Side-chain requirements for a nanobody against a Leptospira ParA family protein

A protein surface that mixes exposed hydrophobic groups with polar and charged ones poses a chemical problem: a binder must shield the former from water without leaving the latter buried and unpaired. The site considered here, formed by helices and loops of a ParA family protein from Leptospira, is such a surface.

Target sequence: MKIITVASLKGGVGKTTLSIFLSLALQSAKKKILAIDLDHNNNLTDFFLRDEEVDTIQEKSIGRVLKGALPIQESIFKSPLNVDIIPSVPELSQIAFELLFDTAAPLRFDSMLRNLKYDFVLIDTPPAISFELSCGLHVADTVLCPVGYSRWNIQGYSILESKVKRAGENKLFIGVPSSVTDKRVETLREGGLSLTKALIHKSEAIATASDSGKPLKEGSTSAEEFRILAKEIAKI

Starting nanobody sequence: QLQLVESGGGLVQAGGSMRLSCAASGTISNIAMGWHRQAPGKQRELVAKINEKFILYDDSVKGRFTISRDNTKNTVYLQMNSLKVEDTAVYYCAAATFDFFEGIYWGQGTQVTVSS

This is the structural model for those sequences.
Amino acid sequence: MKIITVASLKGGVGKTTLSIFLSLALQSAKKKILAIDLDHNNNLTDFFLRDEEVDTIQEKSIGRVLKGALPIQESIFKSPLNVDIIPSVPELSQIAFELLFDTAAPLRFDSMLRNLKYDFVLIDTPPAISFELSCGLHVADTVLCPVGYSRWNIQGYSILESKVKRAGENKLFIGVPSSVTDKRVETLREGGLSLTKALIHKSEAIATASDSGKPLKEGSTSAEEFRILAKEIAKI
Amino acid sequence: QLQLVESGGGLVQAGGSMRLSCAASGTISNIAMGWHRQAPGKQRELVAKINEKFILYDDSVKGRFTISRDNTKNTVYLQMNSLKVEDTAVYYCAAATFDFFEGIYWGQGTQVTVSS
Repeated sequence: MKIITVASLKGGVGKTTLSIFLSLALQSAKKKILAIDLDHNNNLTDFFLRDEEVDTIQEKSIGRVLKGALPIQESIFKSPLNVDIIPSVPELSQIAFELLFDTAAPLRFDSMLRNLKYDFVLIDTPPAISFELSCGLHVADTVLCPVGYSRWNIQGYSILESKVKRAGENKLFIGVPSSVTDKRVETLREGGLSLTKALIHKSEAIATASDSGKPLKEGSTSAEEFRILAKEIAKI
Repeated sequence: QLQLVESGGGLVQAGGSMRLSCAASGTISNIAMGWHRQAPGKQRELVAKINEKFILYDDSVKGRFTISRDNTKNTVYLQMNSLKVEDTAVYYCAAATFDFFEGIYWGQGTQVTVSS
């Protein structure tokens, strides 16, 4: 089982869309996938569990697992798109504050995850330095960072790279060229970053599919790019 | 590398008031701050903690103690009212930078002694 954390220190850079469509591409490759929403903005949850009752999500959210109030297996939802999910809710930020100074909480979370039987676990994290990000970095085997469109994104990459190294020397940190043009990719590859060979071009189809809660159209350029990325990530 | 220095401790009669201060060597606006205390022969325990959004108190001090902060002075305060002999302890300032892997930064502590 491989745990993959998707992280960025800047909002609006394609972090959650990467989490969504990489999960779906891995599932299409016949992998058993668990997605975990560690972001109190709950965009990953909104995508996969649009029709689920709010109260049920609240009672079975990741926050309750982190507090020790719910066994992790009881927080797992089956989504209509065949990606299992542990959801988030807005009160996760308060629960993270309640767990502040609990130095064992990330260790307990790692222990809970390692008892699960999935091919991949994908974790979506907040776009900020936070307790939730630290949990995601602690448990990860691989950390993926979307990289592409601004110098601000590059600053976030370096900060995250440093934090991943502090979290463990055996952890892999890789940038994913995201929302890019071919010219931008050439520049990124010359800059000495550790990047995937796969890339995700800028596309309105990605935003449309994300907003509507639907997969990318089979056979589309963007769907093929995520399939290639999934194949590369599966071999690491 | 964040340094925390407590001040304001001392001797006070039961029922009295005291204010502790914790000066930080850097910006505190985006981190969580807390007060802990340790009585002789006991384990260190949480008293109060604060960040930009939330405040939390231990039940034993709720309604008597108030935590606050001044981000322009990088200072956190603990206003202690209606003090009891049981409040006698060394009080420590603590900081968590939301980077769990940096650990918790601790001050040197300040003694608070409540006499009957």

Structures and outcomes alike are in silico predictions, reflecting a model's assessment of the interface rather than measurement. Residues are numbered sequentially along each chain, not by an antibody convention.

Initially, the binder's CDR2 loop lies against target S93, Q94, F97 and E98, while binder A32, H36, A94 and A96 gather around target L100 and F101. CDR3 extends toward target S134, H138 and K163. Each variant is built on and compared with the current lead, which is at first the starting design.

1. With F54W/F100I, the binder may well bind the target more avidly. In CDR2, W54 presents a larger ring to the same target residues, S93, Q94 and F97. In CDR3, I100 keeps target P106 and the backbone hydrogen bond to S134, but exchanges T103 for F131. Either mutation could improve the hydrophobic fit, and both are carried forward in the current lead.

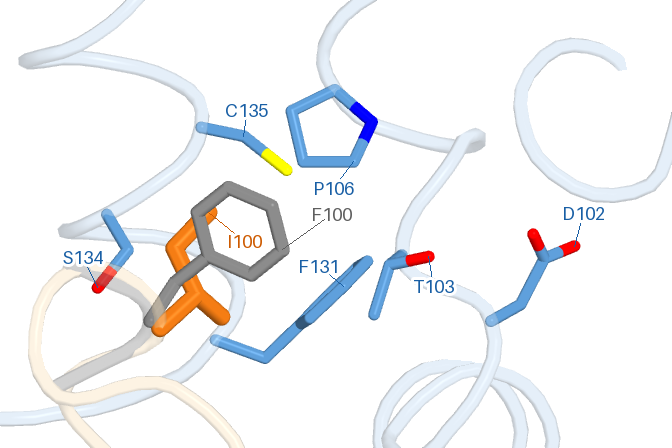
F100I, with the old side chain in gray, the new one in orange, and target residues including T103, P106, F131 and S134 in blue. The close-ups each come from a single predicted structure, whose polar contacts are dashed; the discussion ignores those that don't recur across predictions.

2. The predicted consequence of M33L/I100K is weakened binding. CDR1 position 33 only grazes target F101 with either side chain. K100 gives up the contacts with target P106, F131 and S134, and binder D99 loses its salt bridge to target K163. A charge probably suits this largely nonpolar patch poorly, although M33L may share the blame.

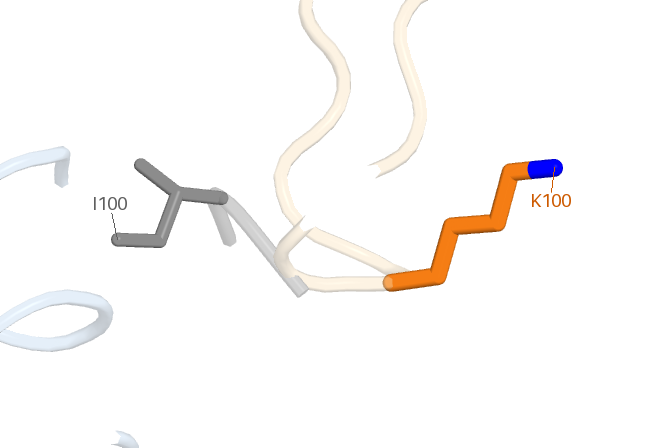
I100K, with the previous binder superimposed on the new pose.

3. I31Y is predicted to be favorable for binding. Neither residue at this CDR1 position makes a persistent contact with the target, and binder F98 loses its contact with target I129, so the contacts do not explain the gain. Y31 joins W54 and I100 in the current lead.

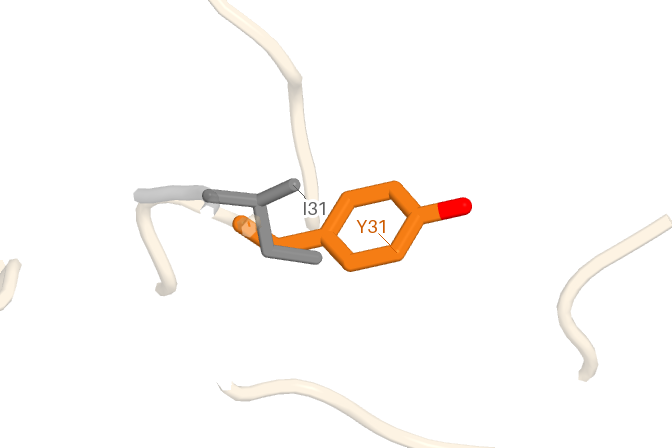
I31Y, with no target residue near enough to be drawn.

4. With I50W, the binder is expected to bind less avidly. Both side chains at this CDR2 position merely brush target F97, but binder L56 loses target E98, and binder F98 loses its main-chain hydrogen bond with target F131. The bulky indole may disturb the seating of the loops, and it is not retained.

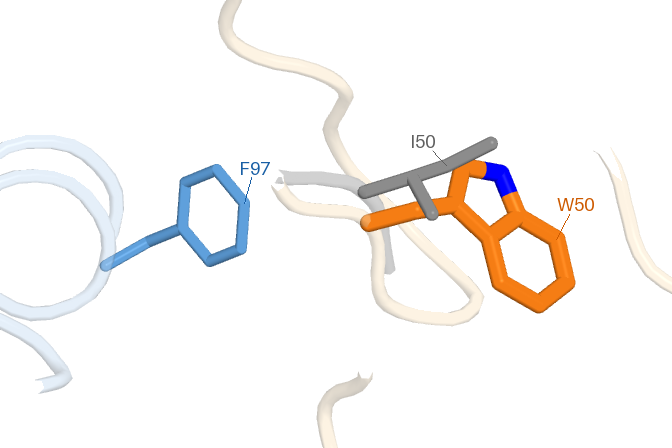
I50W beside target F97.

5. The computed consequence of D99L is greatly weakened binding. In CDR3, D99 forms a salt bridge with target K163; leucine instead lies against target I129, L133, S134 and K163. Nearby, binder F101 gains target K163 and R166 but loses H138. The added nonpolar contact apparently cannot repay the loss of the charge pair.

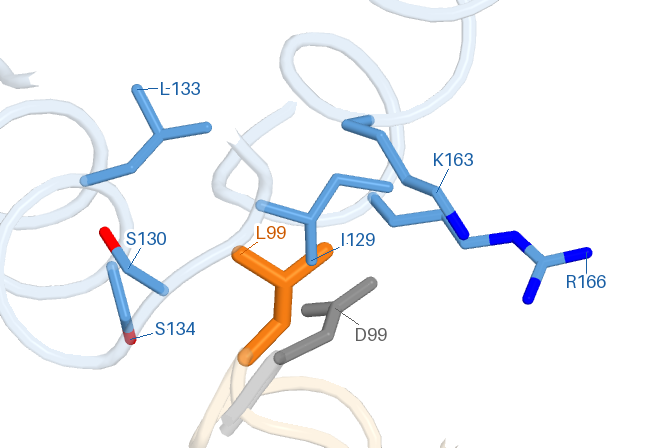
D99L among target I129, L133, S134 and K163.

6. G34A/F98L is modelled as neutral for binding. In CDR1, A34 makes fuller contact with target F101 than glycine does. In CDR3, L98 trades packing against target L100 and F131 for I129, while keeping the backbone hydrogen bonds with target F131 and S134. Those bonds may matter more than the ring, although the two mutations could also offset each other. The current lead is unchanged.

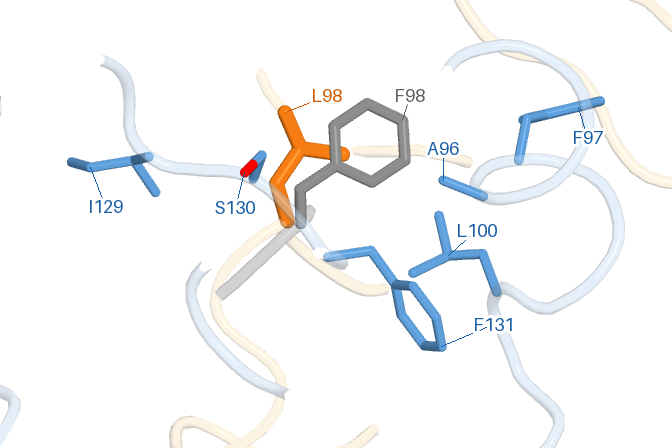
F98L with target L100, I129, S130 and F131.

7. With W54F/I55T, the binder is predicted to hold the target less tightly. The smaller ring of F54 still meets target Q94 and F97 but no longer reaches S93, while binder position 55 stays at the margin of target F97. Reduced coverage of the helix is a plausible cause, though an effect of threonine on CDR2 cannot be excluded.

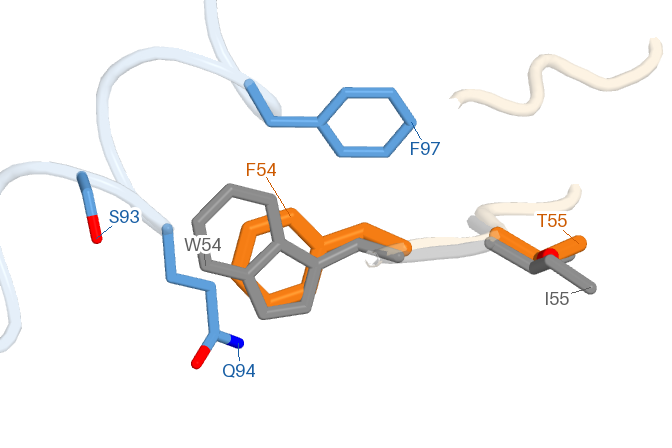
W54F/I55T beside target S93, Q94 and F97.

8. The expected consequence of W54L/I55N is weakened binding. L54 retains only target F97, N55 remains peripheral, and binder K49 and L56 both stop packing against target E98. This again suggests that a broad side chain suits position 54, but position 55 has again changed with it.

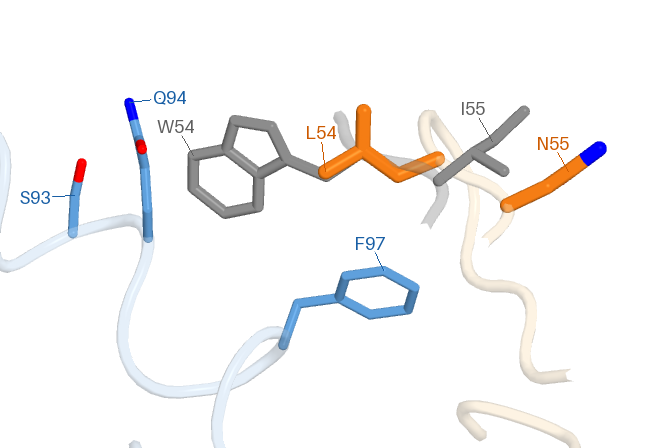
W54L/I55N beside target S93, Q94 and F97.

9. K49I/W54Y is predicted to be neutral for binding. In CDR2, I49 keeps contact with target F97 and F101 but cannot donate lysine's hydrogen bonds to the backbone of target F97, E98 and L100. Y54 covers target Q94 and F97 and hydrogen-bonds to S93. Both mutations may be tolerated, or one may compensate for the other; neither is carried forward.

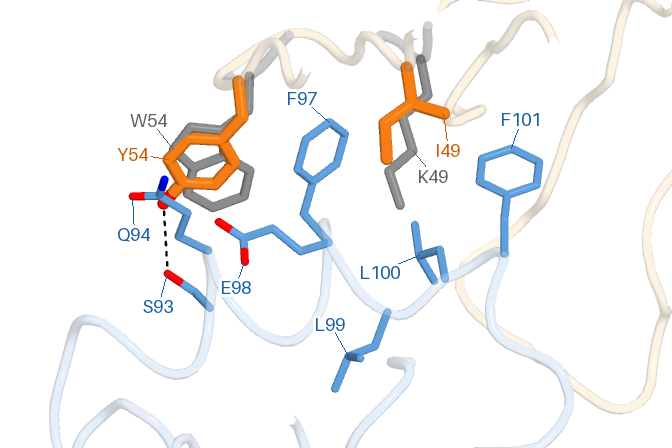
K49I/W54Y with target S93, Q94, F97, E98, L100 and F101.

10. With A95V/F98K, the modelled binder engages the target less avidly. Binder position 95 has only marginal contact with target F101 before and after. K98 makes much the same contacts as L98 in variant 6, backbone hydrogen bonds included, so contacts alone do not account for the decline. A charge beside target I129, or crowding by valine at the base of CDR3, could be responsible.

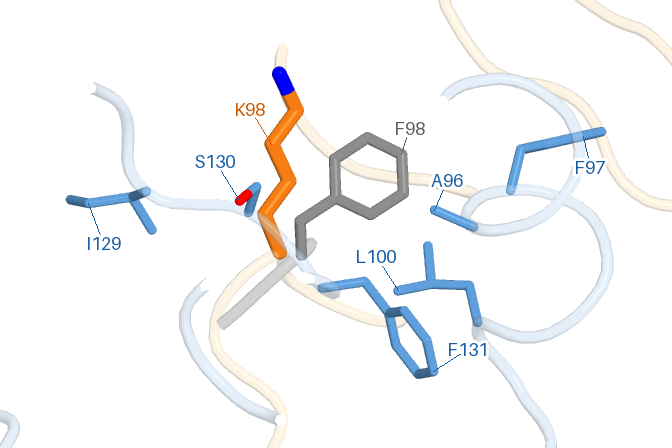
F98K with target L100, I129, S130 and F131.

11. The predicted consequence of F98G/E102A is preserved binding. G98 sheds the ring's contacts with target L100, S130 and F131 but maintains the backbone hydrogen bonds. A102 loses a glancing contact with target R166, which binder F101 now meets. The ring at position 98 thus appears dispensable in this combination, and the current lead stands.

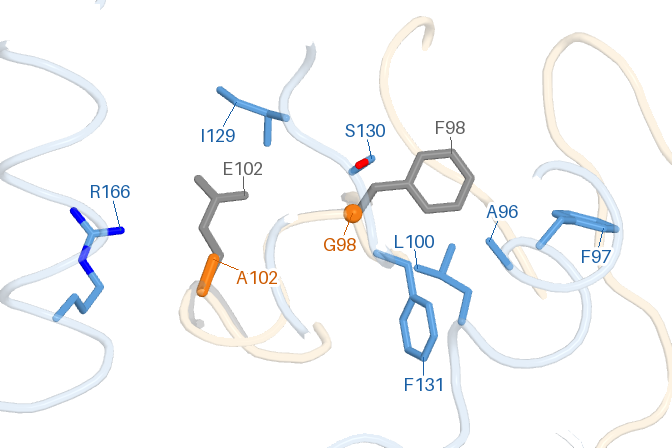
F98G/E102A with target L100, S130, F131 and R166.

12. A32I is computed to be unfavorable for binding. In CDR1, alanine touches target L100, whereas isoleucine reaches F97 and F101 as well. Since wider contact brings a poorer result, the space beside these target residues is probably better matched to a methyl group than to a branched side chain.

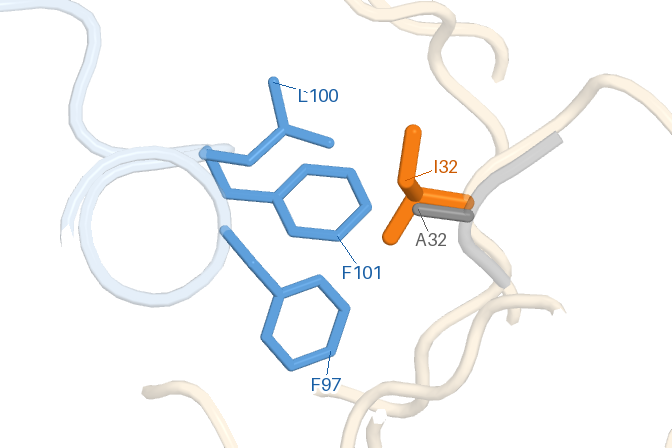
A32I beside target F97, L100 and F101.

13. With G34D/F101R, the binder is predicted to bind far less avidly. In the current lead, binder F101 rests against target S134, L137, H138 and A167, and binder G34 lies just within reach of the target's own F101. The variant cannot be placed reliably on the target, so its contacts are unknown. Each mutation brings charge toward hydrophobic surface, and either could account for the loss.

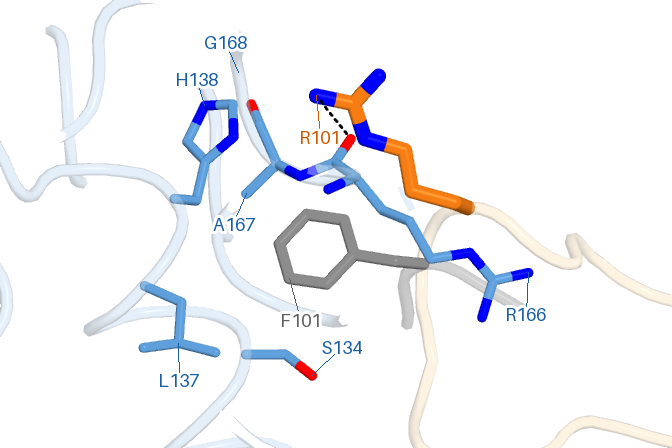
Binder F101R with target S134, L137, H138, R166 and A167.

14. The modelled consequence of A94G/D99I is weakened binding. G94 largely loses alanine's contact with target F101, and I99 touches target I129 and K163 without a salt bridge. Binder E102 now pairs with K163 instead, which may explain why the decline is milder than with D99L. The separate cost of A94G is unresolved.

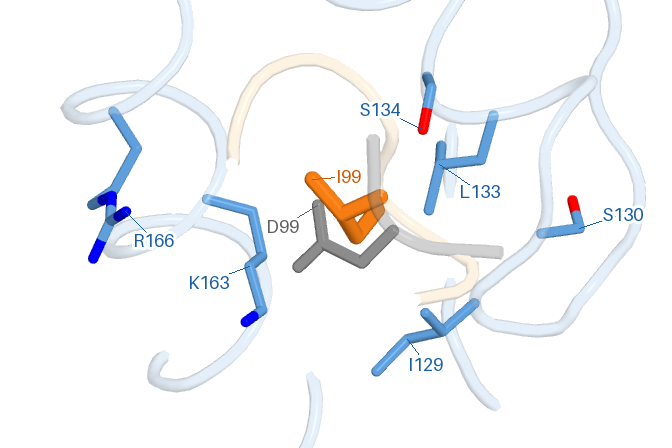
D99I among target I129, L133, S134 and K163.

15. W54F/I100F is predicted to be strongly unfavorable for binding. Restoring both starting residues removes the contact of binder position 54 with target S93 and that of position 100 with target F131. The decline exceeds that of variant 7, which also carries W54F. This suggests that isoleucine fits position 100 better, although I55T in that variant clouds the comparison.

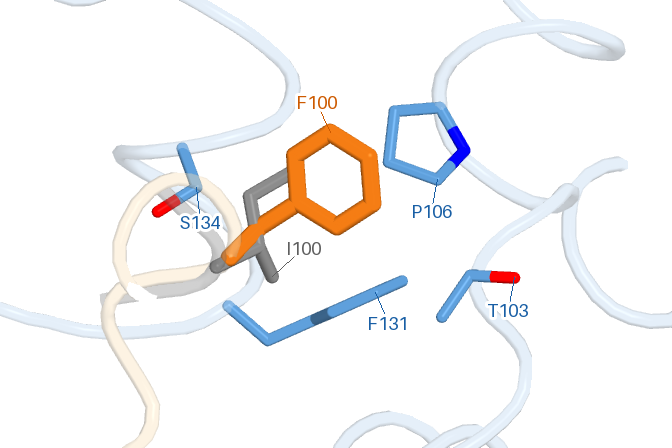
I100F with target T103, P106, F131 and S134.

16. With M33I/F98G, the binder is expected to bind more avidly, and it becomes the current lead. I33, like methionine, only skims target F101, while G98 keeps the backbone hydrogen bonds with target F131 and S134. No new contact explains the gain. Given the neutral result of F98G/E102A, either M33I helps indirectly, perhaps by adjusting CDR1, or E102A masks a benefit of glycine.

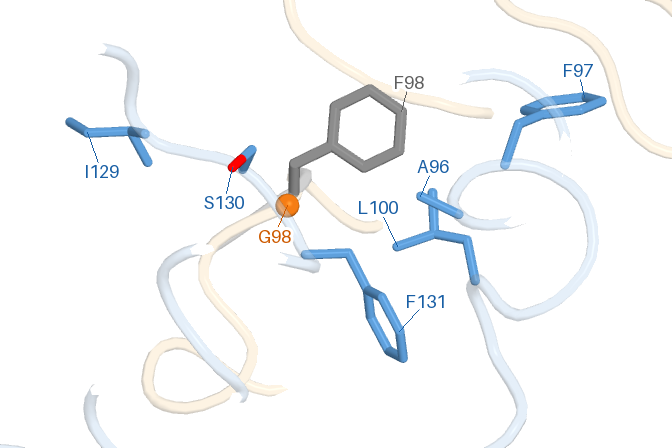
F98G with target L100, I129, S130 and F131.

The highest-ranked design is variant 16, which carries I31Y/M33I/F54W/F98G/F100I relative to the start. Its predicted binding is far better than that of the starting design, and its interface is modelled with confidence.

Final nanobody sequence: QLQLVESGGGLVQAGGSMRLSCAASGTISNYAIGWHRQAPGKQRELVAKINEKWILYDDSVKGRFTISRDNTKNTVYLQMNSLKVEDTAVYYCAAATGDIFEGIYWGQGTQVTVSS

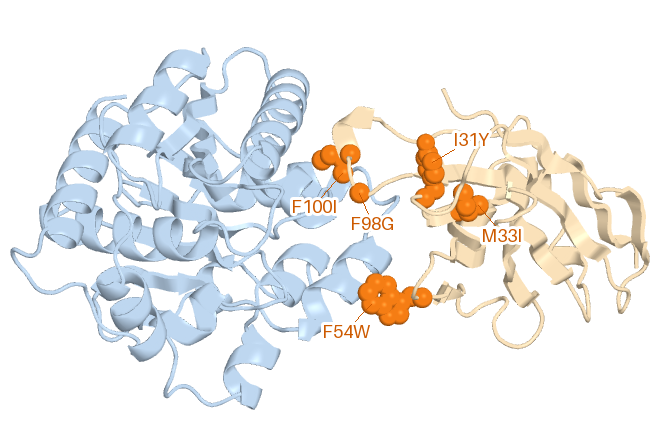
The whole final complex, with the target in pale blue, the binder in pale orange, and side chains that differ from the start as orange spheres.

The predictions favor a binder that covers two neighboring regions of this target. In the first, a broad aromatic side chain at binder position 54 spans target S93, Q94 and F97; tryptophan serves, and tyrosine is tolerated alongside K49I. Binder A32, K49 and N51 also meet target F97, while binder H36, A94, A96 and I104 surround target F101. Position 32 fares better with alanine than with isoleucine.

In the second region, the predictions favor a CDR3 that combines polar anchors with hydrophobic packing. Binder position 98 contributes backbone hydrogen bonds to target F131 and S134 and needs no side chain to do so. Position 99 favors an acid opposite target K163, position 100 a branched aliphatic group against target P106 and F131, and position 101 probably a hydrophobic ring beside target L137 and H138. Binder Y31 and I33 belong to the best design despite having little or no direct contact.

The predictions disfavor added bulk at binder positions 32 and 50 and hydrophobic replacements for D99. Less certainly, because the evidence comes from paired mutations, they disfavor phenylalanine or leucine at 54, phenylalanine at 100, and new charges at 34, 98, 100 or 101. At this site, matching shape and charge appears to count for more than touching additional residues.